# Substitutions in an antibody Fv against a DUF7344 domain-containing protein

The target is a DUF7344 domain-containing protein from Halogeometricum: MFETLADATPRRVLLALTDDAPVTVRTLARRVEPDSRVSSTRTVLRHQHLPKLERHGFVWWDRADGTVGRGSRWSDVRSILDAIEYPAERTVPA

The starting Fv, numbered sequentially along each chain, is: VH: QVQLVQSGAEVKKPGASVKVSCKASGYTVDDKYIHWVRQAPGQGLEWMGYIFFDDGVTKYNEKFKGKATMTSDTSASTAYMELSSLRSDDTAVYYCARNDRGGPGALAYWGQGTTVTVSS VL: DIVMTQSPSTLSASVGDRVTITCKASQSIGTNLAWYQQKPGKAPKLLISDASTLQSGVPSRFSGSGSGTEFTLTISSLQPDDFATYFCQQSTSGRYTFGQGTKLEIK

In silico complex, binder last:
Amino acid sequence: MFETLADATPRRVLLALTDDAPVTVRTLARRVEPDSRVSSTRTVLRHQHLPKLERHGFVWWDRADGTVGRGSRWSDVRSILDAIEYPAERTVPA
Amino acid sequence: QVQLVQSGAEVKKPGASVKVSCKASGYTVDDKYIHWVRQAPGQGLEWMGYIFFDDGVTKYNEKFKGKATMTSDTSASTAYMELSSLRSDDTAVYYCARNDRGGPGALAYWGQGTTVTVSS
Amino acid sequence: DIVMTQSPSTLSASVGDRVTITCKASQSIGTNLAWYQQKPGKAPKLLISDASTLQSGVPSRFSGSGSGTEFTLTISSLQPDDFATYFCQQSTSGRYTFGQGTKLEIK
Repeated sequence: MFETLADATPRRVLLALTDDAPVTVRTLARRVEPDSRVSSTRTVLRHQHLPKLERHGFVWWDRADGTVGRGSRWSDVRSILDAIEYPAERTVPA
Repeated sequence: QVQLVQSGAEVKKPGASVKVSCKASGYTVDDKYIHWVRQAPGQGLEWMGYIFFDDGVTKYNEKFKGKATMTSDTSASTAYMELSSLRSDDTAVYYCARNDRGGPGALAYWGQGTTVTVSS
Repeated sequence: DIVMTQSPSTLSASVGDRVTITCKASQSIGTNLAWYQQKPGKAPKLLISDASTLQSGVPSRFSGSGSGTEFTLTISSLQPDDFATYFCQQSTSGRYTFGQGTKLEIK
């Protein structure tokens, strides 16, 4: 689970779906890597990140129409994102 | 404020077609989408599909593939649904709806509905 | 498709009653569940999103609970304005399905 979210891109996918869902893969690509070519990001999303997120139940992904939304395990996403995003900050006193 | 205004009621004969419009206002439609929902007289709600304004991506309930065709015109902020080869059991109220940002799986905004009546 | 089954189909109650409507999903939908109120001749009105999040302008006597496959909508003290039909709806798999509805009638 944590290895699936080690890259910043899958975390950004989950954060983007917190703001609005469903979205198209094209819209998702623009949002998660705004400085990259959309076509390159779409390819990495479709072949690497979306299959893994779908397998964990965090997203549903319709390959035919190119849409992505919140999966059945979406309620787990916030605590998982907190554990990955801020592990050092959560263990370091302010 | 978000509003969805639909075209007026239609009366059609079997075999005809009808195109219902849904004009969106109060937000930028570009990367947003519209759902279509059917309600036959005295019946429950039935999801027909959705369409994204920006790239025209559609998702159809399998039951309505070949019956319904959804299109959009981003410059007019308007979504359309065309029903073909109308039959009497296509008589229903047709709603457009969209989600809210805080609850993307839920339909927060609804059009007033368009009644389509198919009778011989 | 994920089938949503509501119970009861019809509920008779009096003003002031506490009422509960149940919605069951044929497979887990997490918390991807919404509740709607619909009065005759009107579009549905969203009451609850994400199983338990009350929408702005909805009276606090409405509440939602549940996760996975079983969900409830509760009206703590029924008011005259609450006599309507209620629908649940899921959005988990890119396909949206509604329950068959629960008609809440005055006793």

All structures and outcomes here come from computational prediction, and none is measured.

1. Bearing methionine in place of heavy-chain Phe52 and tyrosine in place of heavy-chain Asp55, both in CDR-H2, the binder is predicted to bind less strongly. Phe52 rests against target Pro22, Val23, Thr24 and Thr67, while Asp55 grazes target Thr24 and Arg26. Flexible methionine may fit that patch less well than a flat ring, but the mutant has no reliable pose. The starting Fv remains the working design.

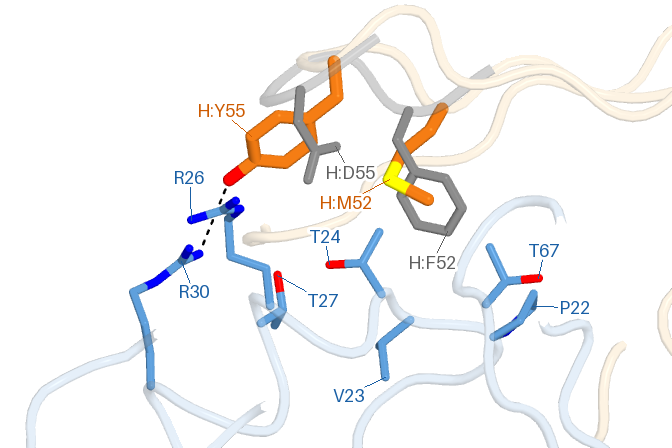
Heavy-chain Met52 and Tyr55 near target Pro22 to Thr24, Arg26 and Thr67, with old side chains gray, new ones orange and target residues blue. In every panel, a dashed line is a polar contact in that particular model; a bond that most other predictions lack is treated as absent in the text.

2. With tryptophan in place of heavy-chain Asp31 (CDR-H1) and tyrosine in place of heavy-chain Arg101 (CDR-H3), the binder is a far weaker predicted hit than the working design. Asp31 forms a salt bridge with target Arg31, and Arg101 brushes target Thr18 and Asp19. The new contacts are uncertain, though two bulky rings may suit this charged surface poorly.

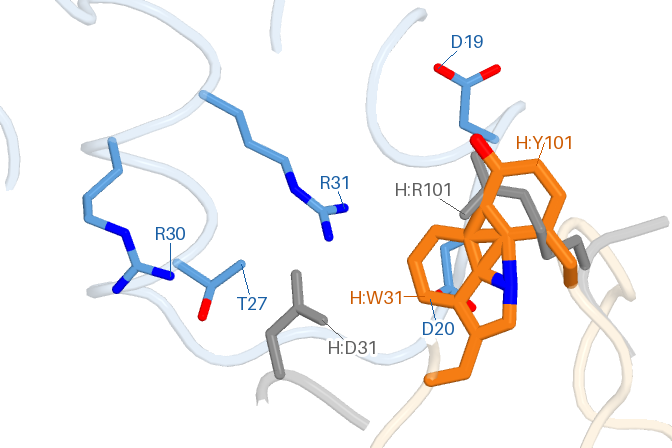
Heavy-chain Trp31 and Tyr101, laid onto the earlier pose, near target Asp19, Asp20 and Arg31.

3. With leucine in place of heavy-chain Phe52 and alanine in place of light-chain Ser93 (CDR-L3), the binder is expected to bind far less avidly. Leucine keeps the hydrophobicity of Phe52 but lacks its broad face, while Ser93 only skims target Trp60. The ring seems the likelier loss, although the mutant cannot be placed reliably.

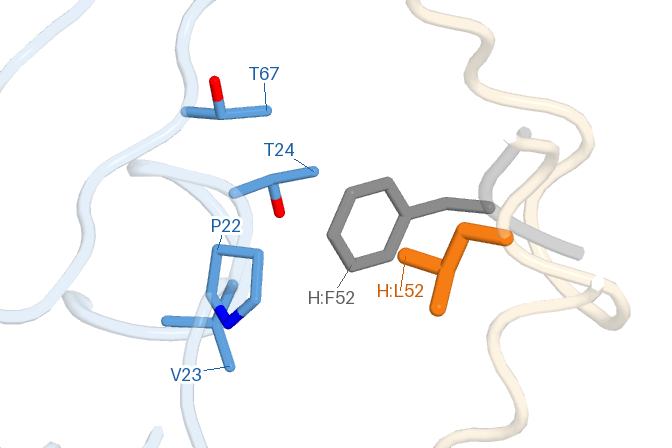
Leucine in place of heavy-chain Phe52, near target Pro22, Val23, Thr24 and Thr67.

4. The mutant assessed here has asparagine in place of heavy-chain Arg101 and methionine in place of heavy-chain Pro104, and its predicted binding is weaker. Pro104 lies against target Asp20, Ala21 and Arg70. Replacing it may loosen CDR-H3, and asparagine removes a positive charge near target Asp19, but no dependable pose shows either effect.

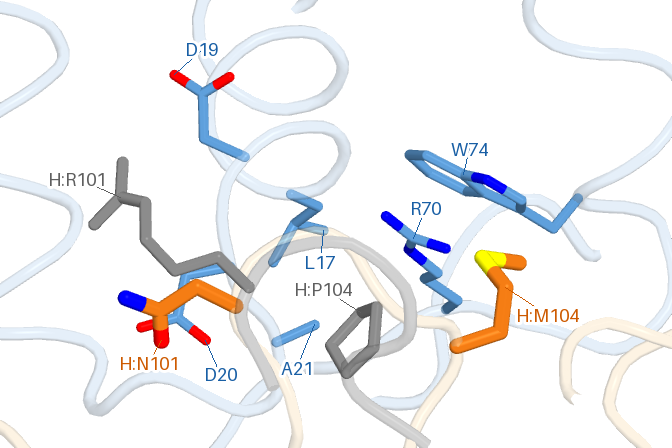
Heavy-chain Asn101 and Met104, laid onto the earlier pose, near target Asp19, Asp20, Ala21 and Arg70.

5. The outcome of histidine in place of heavy-chain Lys32 (CDR-H1) and tyrosine in place of heavy-chain Pro104 is a large predicted loss of binding. Lys32 pairs with target Asp20, despite the like charge of target Arg31 nearby. Mostly neutral histidine would weaken that pairing, and tyrosine may crowd proline's site, though the new geometry is unresolved.

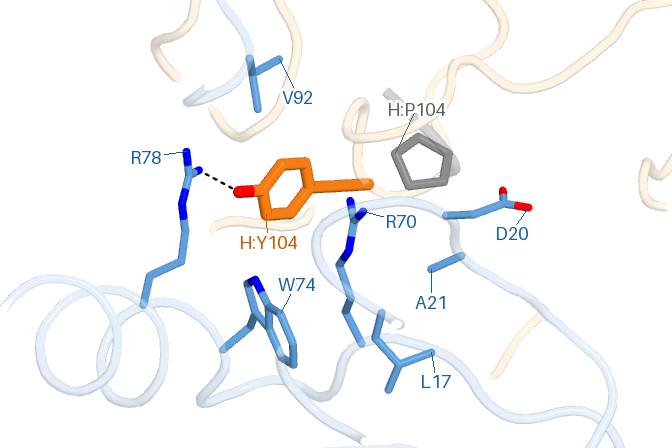
Tyrosine in place of heavy-chain Pro104, near target Asp20, Ala21, Arg70 and Trp74.

6. Bearing histidine in place of heavy-chain Lys32 and methionine in place of heavy-chain Gly105 (CDR-H3), the binder is predicted to bind less strongly. The salt bridge to target Asp20 is again at risk, and a long side chain arrives where glycine just reaches target Ala21. With no trustworthy pose, the cause stays open.

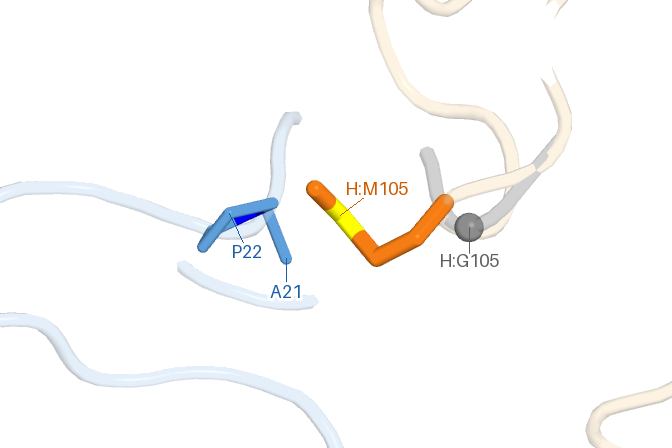
Methionine in place of heavy-chain Gly105, laid onto the earlier pose, near target Ala21 and Pro22.

7. With glutamate in place of heavy-chain Gly105, the binder is a stronger predicted hit. Where glycine offers almost nothing, glutamate lies along target Ala21 and Pro22 and hydrogen-bonds to the backbone of target Arg70, apparently using both its carbon stem and its polar tip. Heavy-chain Asn99, Gly102 and Gly103 gain hydrogen bonds to target Ala21, Asp19 and Arg70, respectively. These gains seem to outweigh reduced packing by heavy-chain Pro104 and a lost salt bridge between light-chain Asp50 and target Arg70. This becomes the working design.

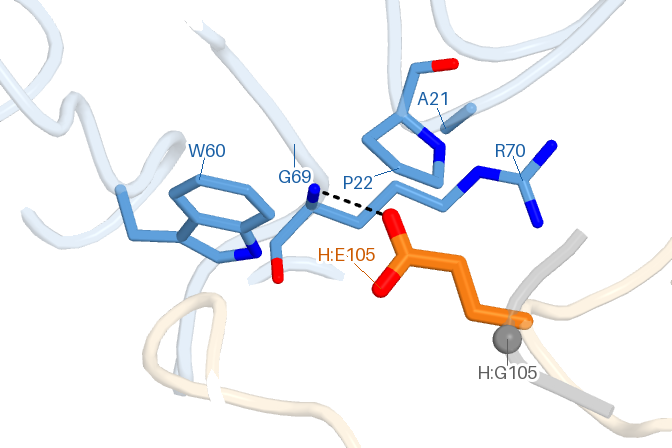
Glutamate in place of heavy-chain Gly105, near target Ala21, Pro22 and Arg70.

8. With lysine in place of heavy-chain Glu105 and phenylalanine in place of light-chain Ser91 (CDR-L3), the binder is expected to bind far less avidly. Lysine reverses the charge beside target Arg70, and phenylalanine adds bulk where serine grazes target Trp60. Repulsion and crowding are both plausible, but the pose is uncertain.

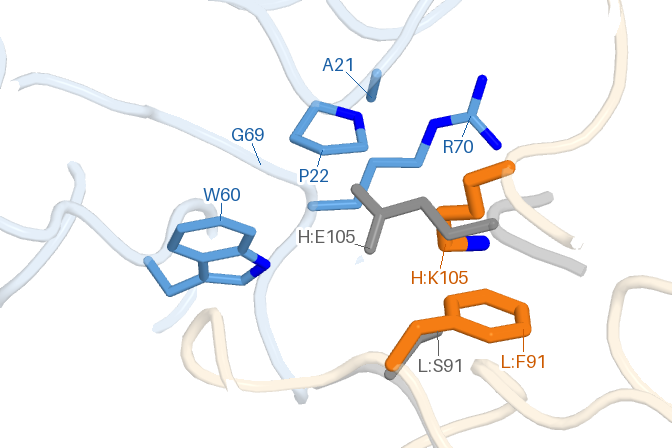
Heavy-chain Lys105 and light-chain Phe91 near target Ala21, Pro22, Trp60 and Arg70.

9. This mutant has arginine in place of heavy-chain Tyr50 (CDR-H2) and glycine in place of light-chain Ser91, and its modelled binding is far weaker. In the working design, Tyr50 hydrogen-bonds to target Thr67. Arginine trades its ring and hydroxyl for a flexible cation, and glycine may slacken CDR-L3. No clear binding mode emerges.

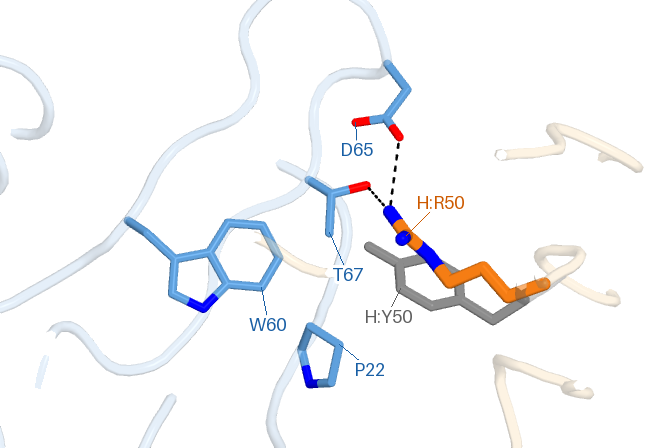
Arginine in place of heavy-chain Tyr50, near target Pro22, Trp60, Asp65 and Thr67.

10. The outcome of glutamine in place of heavy-chain Glu105 and arginine in place of light-chain Asn32 (CDR-L1) is a large computed loss of binding. Asn32 hydrogen-bonds to the backbone of target Gly71. Both substitutions make the binder more positive around target Arg70, which may be unfavorable, although the new contacts cannot be assigned.

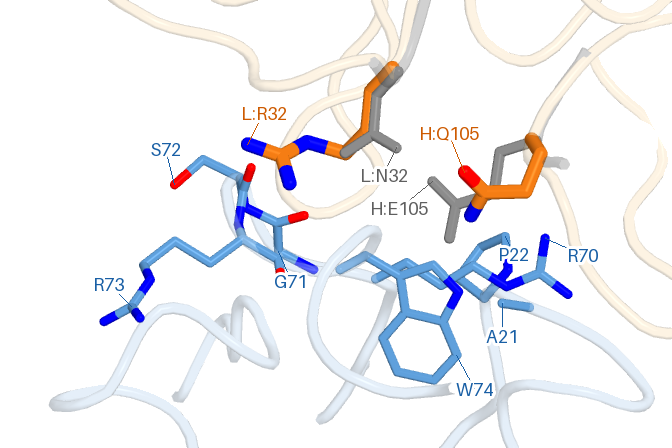
Heavy-chain Gln105 and light-chain Arg32, laid onto the earlier pose, near target Ala21, Pro22, Arg70 and Gly71.

11. Bearing tyrosine in place of heavy-chain Lys32 and phenylalanine in place of light-chain Ser93, the binder is predicted to bind far less strongly. Lys32 now sits near target Arg31 without its earlier salt bridge, and Ser93 scarcely meets target Trp60. These contacts do not explain the drop, and the mutant's pose is unsettled.

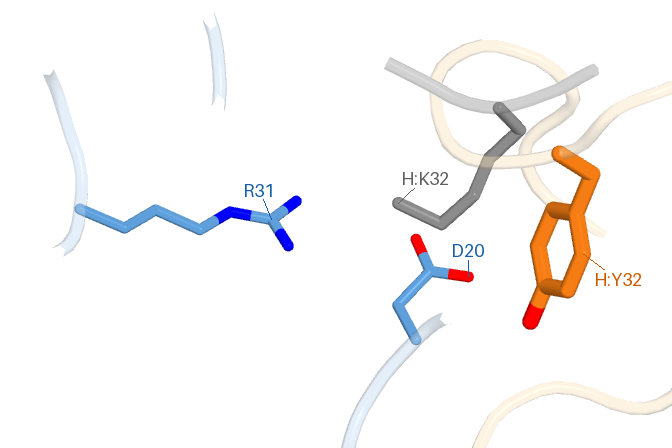
Tyrosine in place of heavy-chain Lys32, near target Asp20 and Arg31.

12. With tyrosine in place of heavy-chain Phe52 and isoleucine in place of heavy-chain Glu105, the binder is a far weaker predicted hit. Tyrosine brings a hydroxyl to the patch around target Val23, and isoleucine has no polar tip to offer target Arg70. Either could be costly, and no reliable pose distinguishes them.

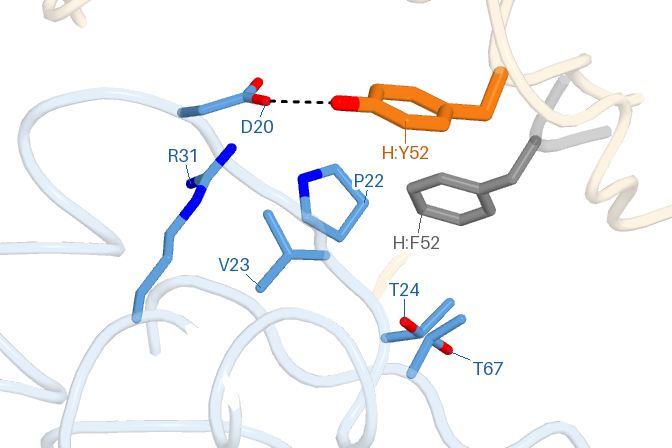
Tyrosine in place of heavy-chain Phe52, near target Pro22, Val23, Thr24 and Thr67.

13. With threonine in place of both heavy-chain Asp31 and heavy-chain Pro104, the binder is expected to bind much as before. Thr31 gives up the salt bridge to target Arg31 and finds no lasting partner, which suggests that the bridge is dispensable. Thr104, like the working design's proline, only brushes target Arg70. Neither substitution is kept.

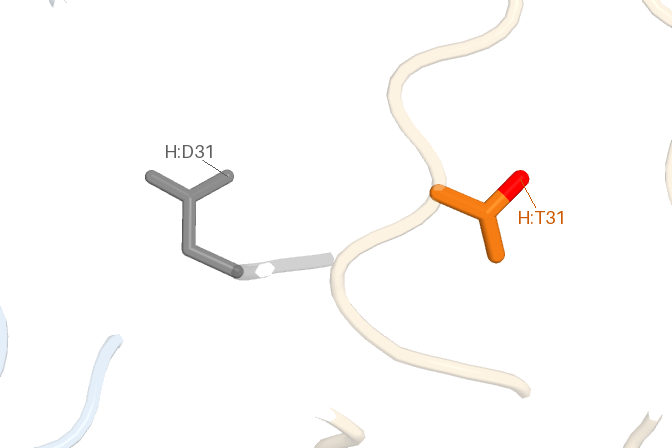
Threonine in place of heavy-chain Asp31, with the old binder laid onto the new pose and no target residue close enough to draw.

14. Here the mutant has alanine in place of heavy-chain Phe52 and serine in place of light-chain Gly94 (CDR-L3), and its predicted binding is far weaker. Gly94 hardly reaches target Trp60, whereas alanine strips away the ring covering target Pro22 to Thr24. Lost packing is the likelier cause, though the complex cannot be modelled confidently.

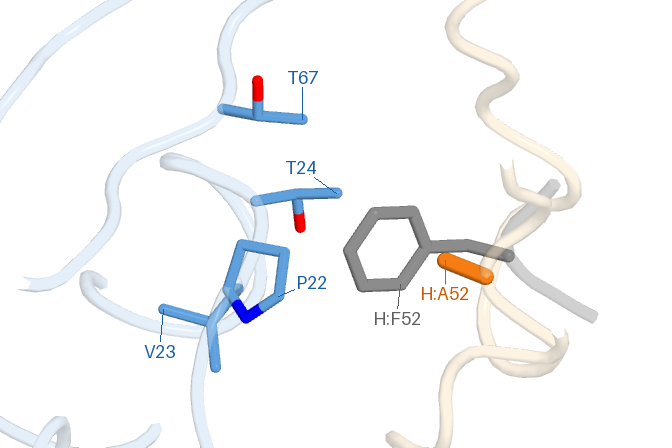
Alanine in place of heavy-chain Phe52, near target Pro22, Val23, Thr24 and Thr67.

15. The outcome of arginine in place of heavy-chain Lys32 and histidine in place of heavy-chain Tyr33, both in CDR-H1, is a predicted gain in binding. Arginine presses against target Asp20 and restores that salt bridge, perhaps through its longer reach. Histidine keeps tyrosine's contact with target Pro22 but loses its packing and backbone hydrogen bond at target Ala21. Heavy-chain Arg101 also comes near the like charge of target Arg31. The substitutions cannot be credited separately, and both enter the working design.

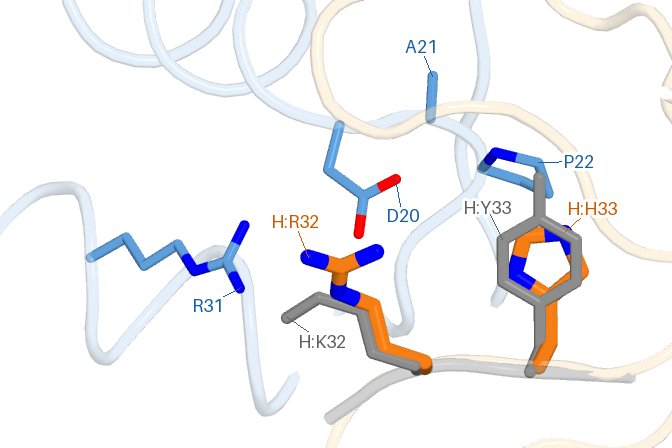
Heavy-chain Arg32 and His33 near target Asp20, Ala21, Pro22 and Arg31.

16. Bearing serine in place of heavy-chain Gly103 (CDR-H3) and glutamate in place of light-chain Asn32, the binder is predicted to bind with roughly unchanged strength. Serine loses glycine's hydrogen bond to target Arg70, and glutamate merely grazes that arginine, giving up the bond to target Gly71. New packing by heavy-chain Asp55 and Pro104 may compensate. The working design stays.

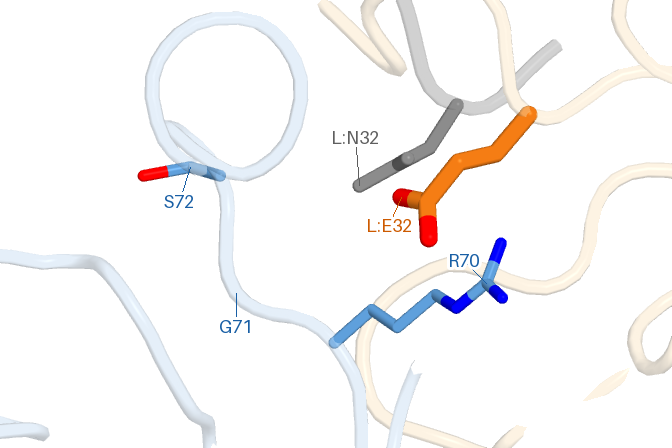
Glutamate in place of light-chain Asn32, near target Arg70, Gly71 and Ser72.

17. With serine in place of heavy-chain Gly103 and arginine in place of heavy-chain Pro104, the binder is a weaker predicted hit. Serine again makes no steady contact. Arginine lies against target Arg70, which proline only skims, so charge repulsion may outweigh the added packing. Heavy-chain Glu105 also loses its packing against target Pro22.

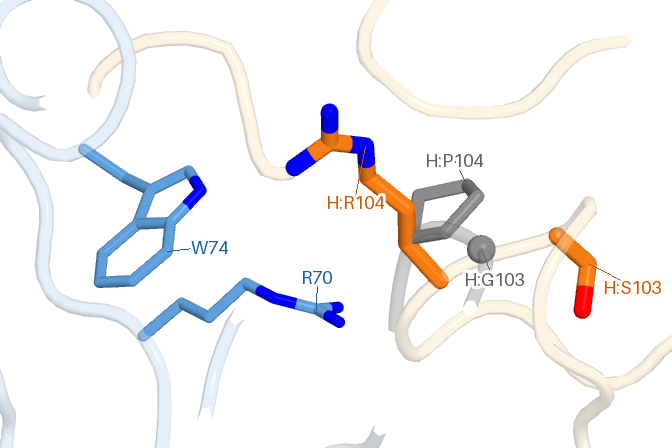
Heavy-chain Ser103 and Arg104 near target Arg70 and Trp74.

18. With serine in place of heavy-chain Gly103 and lysine in place of light-chain Asn32, the binder is expected to bind more avidly. Lysine hydrogen-bonds to the target backbone at Arg70 instead of Gly71, while serine has no steady partner. Heavy-chain Asp55 gains packing against target Arg26, and heavy-chain Pro104 against target Asp20 and Ala21, as heavy-chain Glu105 leaves target Ala21 and Pro22. Only lysine distinguishes this from mutant 16, so its amine plausibly suits that backbone better than a carboxylate does. Both substitutions are kept.

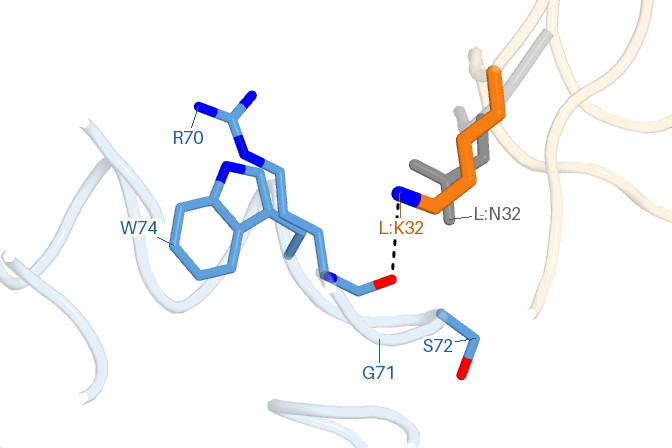
Lysine in place of light-chain Asn32, near target Arg70, Gly71, Ser72 and Trp74.

The best design carries heavy-chain Arg32, His33, Ser103 and Glu105 with light-chain Lys32, and is predicted to bind far better than the start: VH: QVQLVQSGAEVKKPGASVKVSCKASGYTVDDRHIHWVRQAPGQGLEWMGYIFFDDGVTKYNEKFKGKATMTSDTSASTAYMELSSLRSDDTAVYYCARNDRGSPEALAYWGQGTTVTVSS VL: DIVMTQSPSTLSASVGDRVTITCKASQSIGTKLAWYQQKPGKAPKLLISDASTLQSGVPSRFSGSGSGTEFTLTISSLQPDDFATYFCQQSTSGRYTFGQGTKLEIK

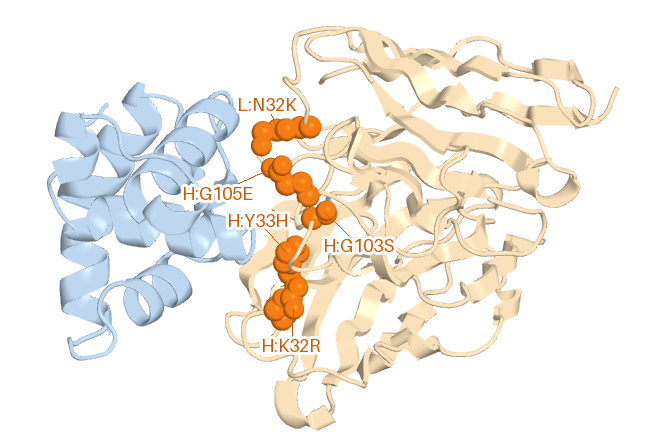
The final complex, with the target pale blue, the binder pale orange and the changed side chains as orange spheres.

The predictions favor a binder that covers target Pro22 to Thr24 with rings and meets the surrounding aspartates with positive charges. Heavy-chain Phe52 spans the central patch, with heavy-chain His33 and Tyr50 joining it at target Pro22. Heavy-chain Arg32 pairs with target Asp20, heavy-chain Arg101 with target Asp19, and heavy-chain Lys59 with target Asp62 and Asp65. Around target Arg70, the preference is for long polar side chains that can reach the backbone: glutamate at heavy-chain 105 and lysine at light-chain 32.

They disfavor replacing heavy-chain Phe52 or Glu105, placing positive charge at heavy-chain 104 or 105, and adding large rings to CDR-L3 near target Trp60. Each of these cautions rests on paired substitutions, so the cost of any one change remains an inference.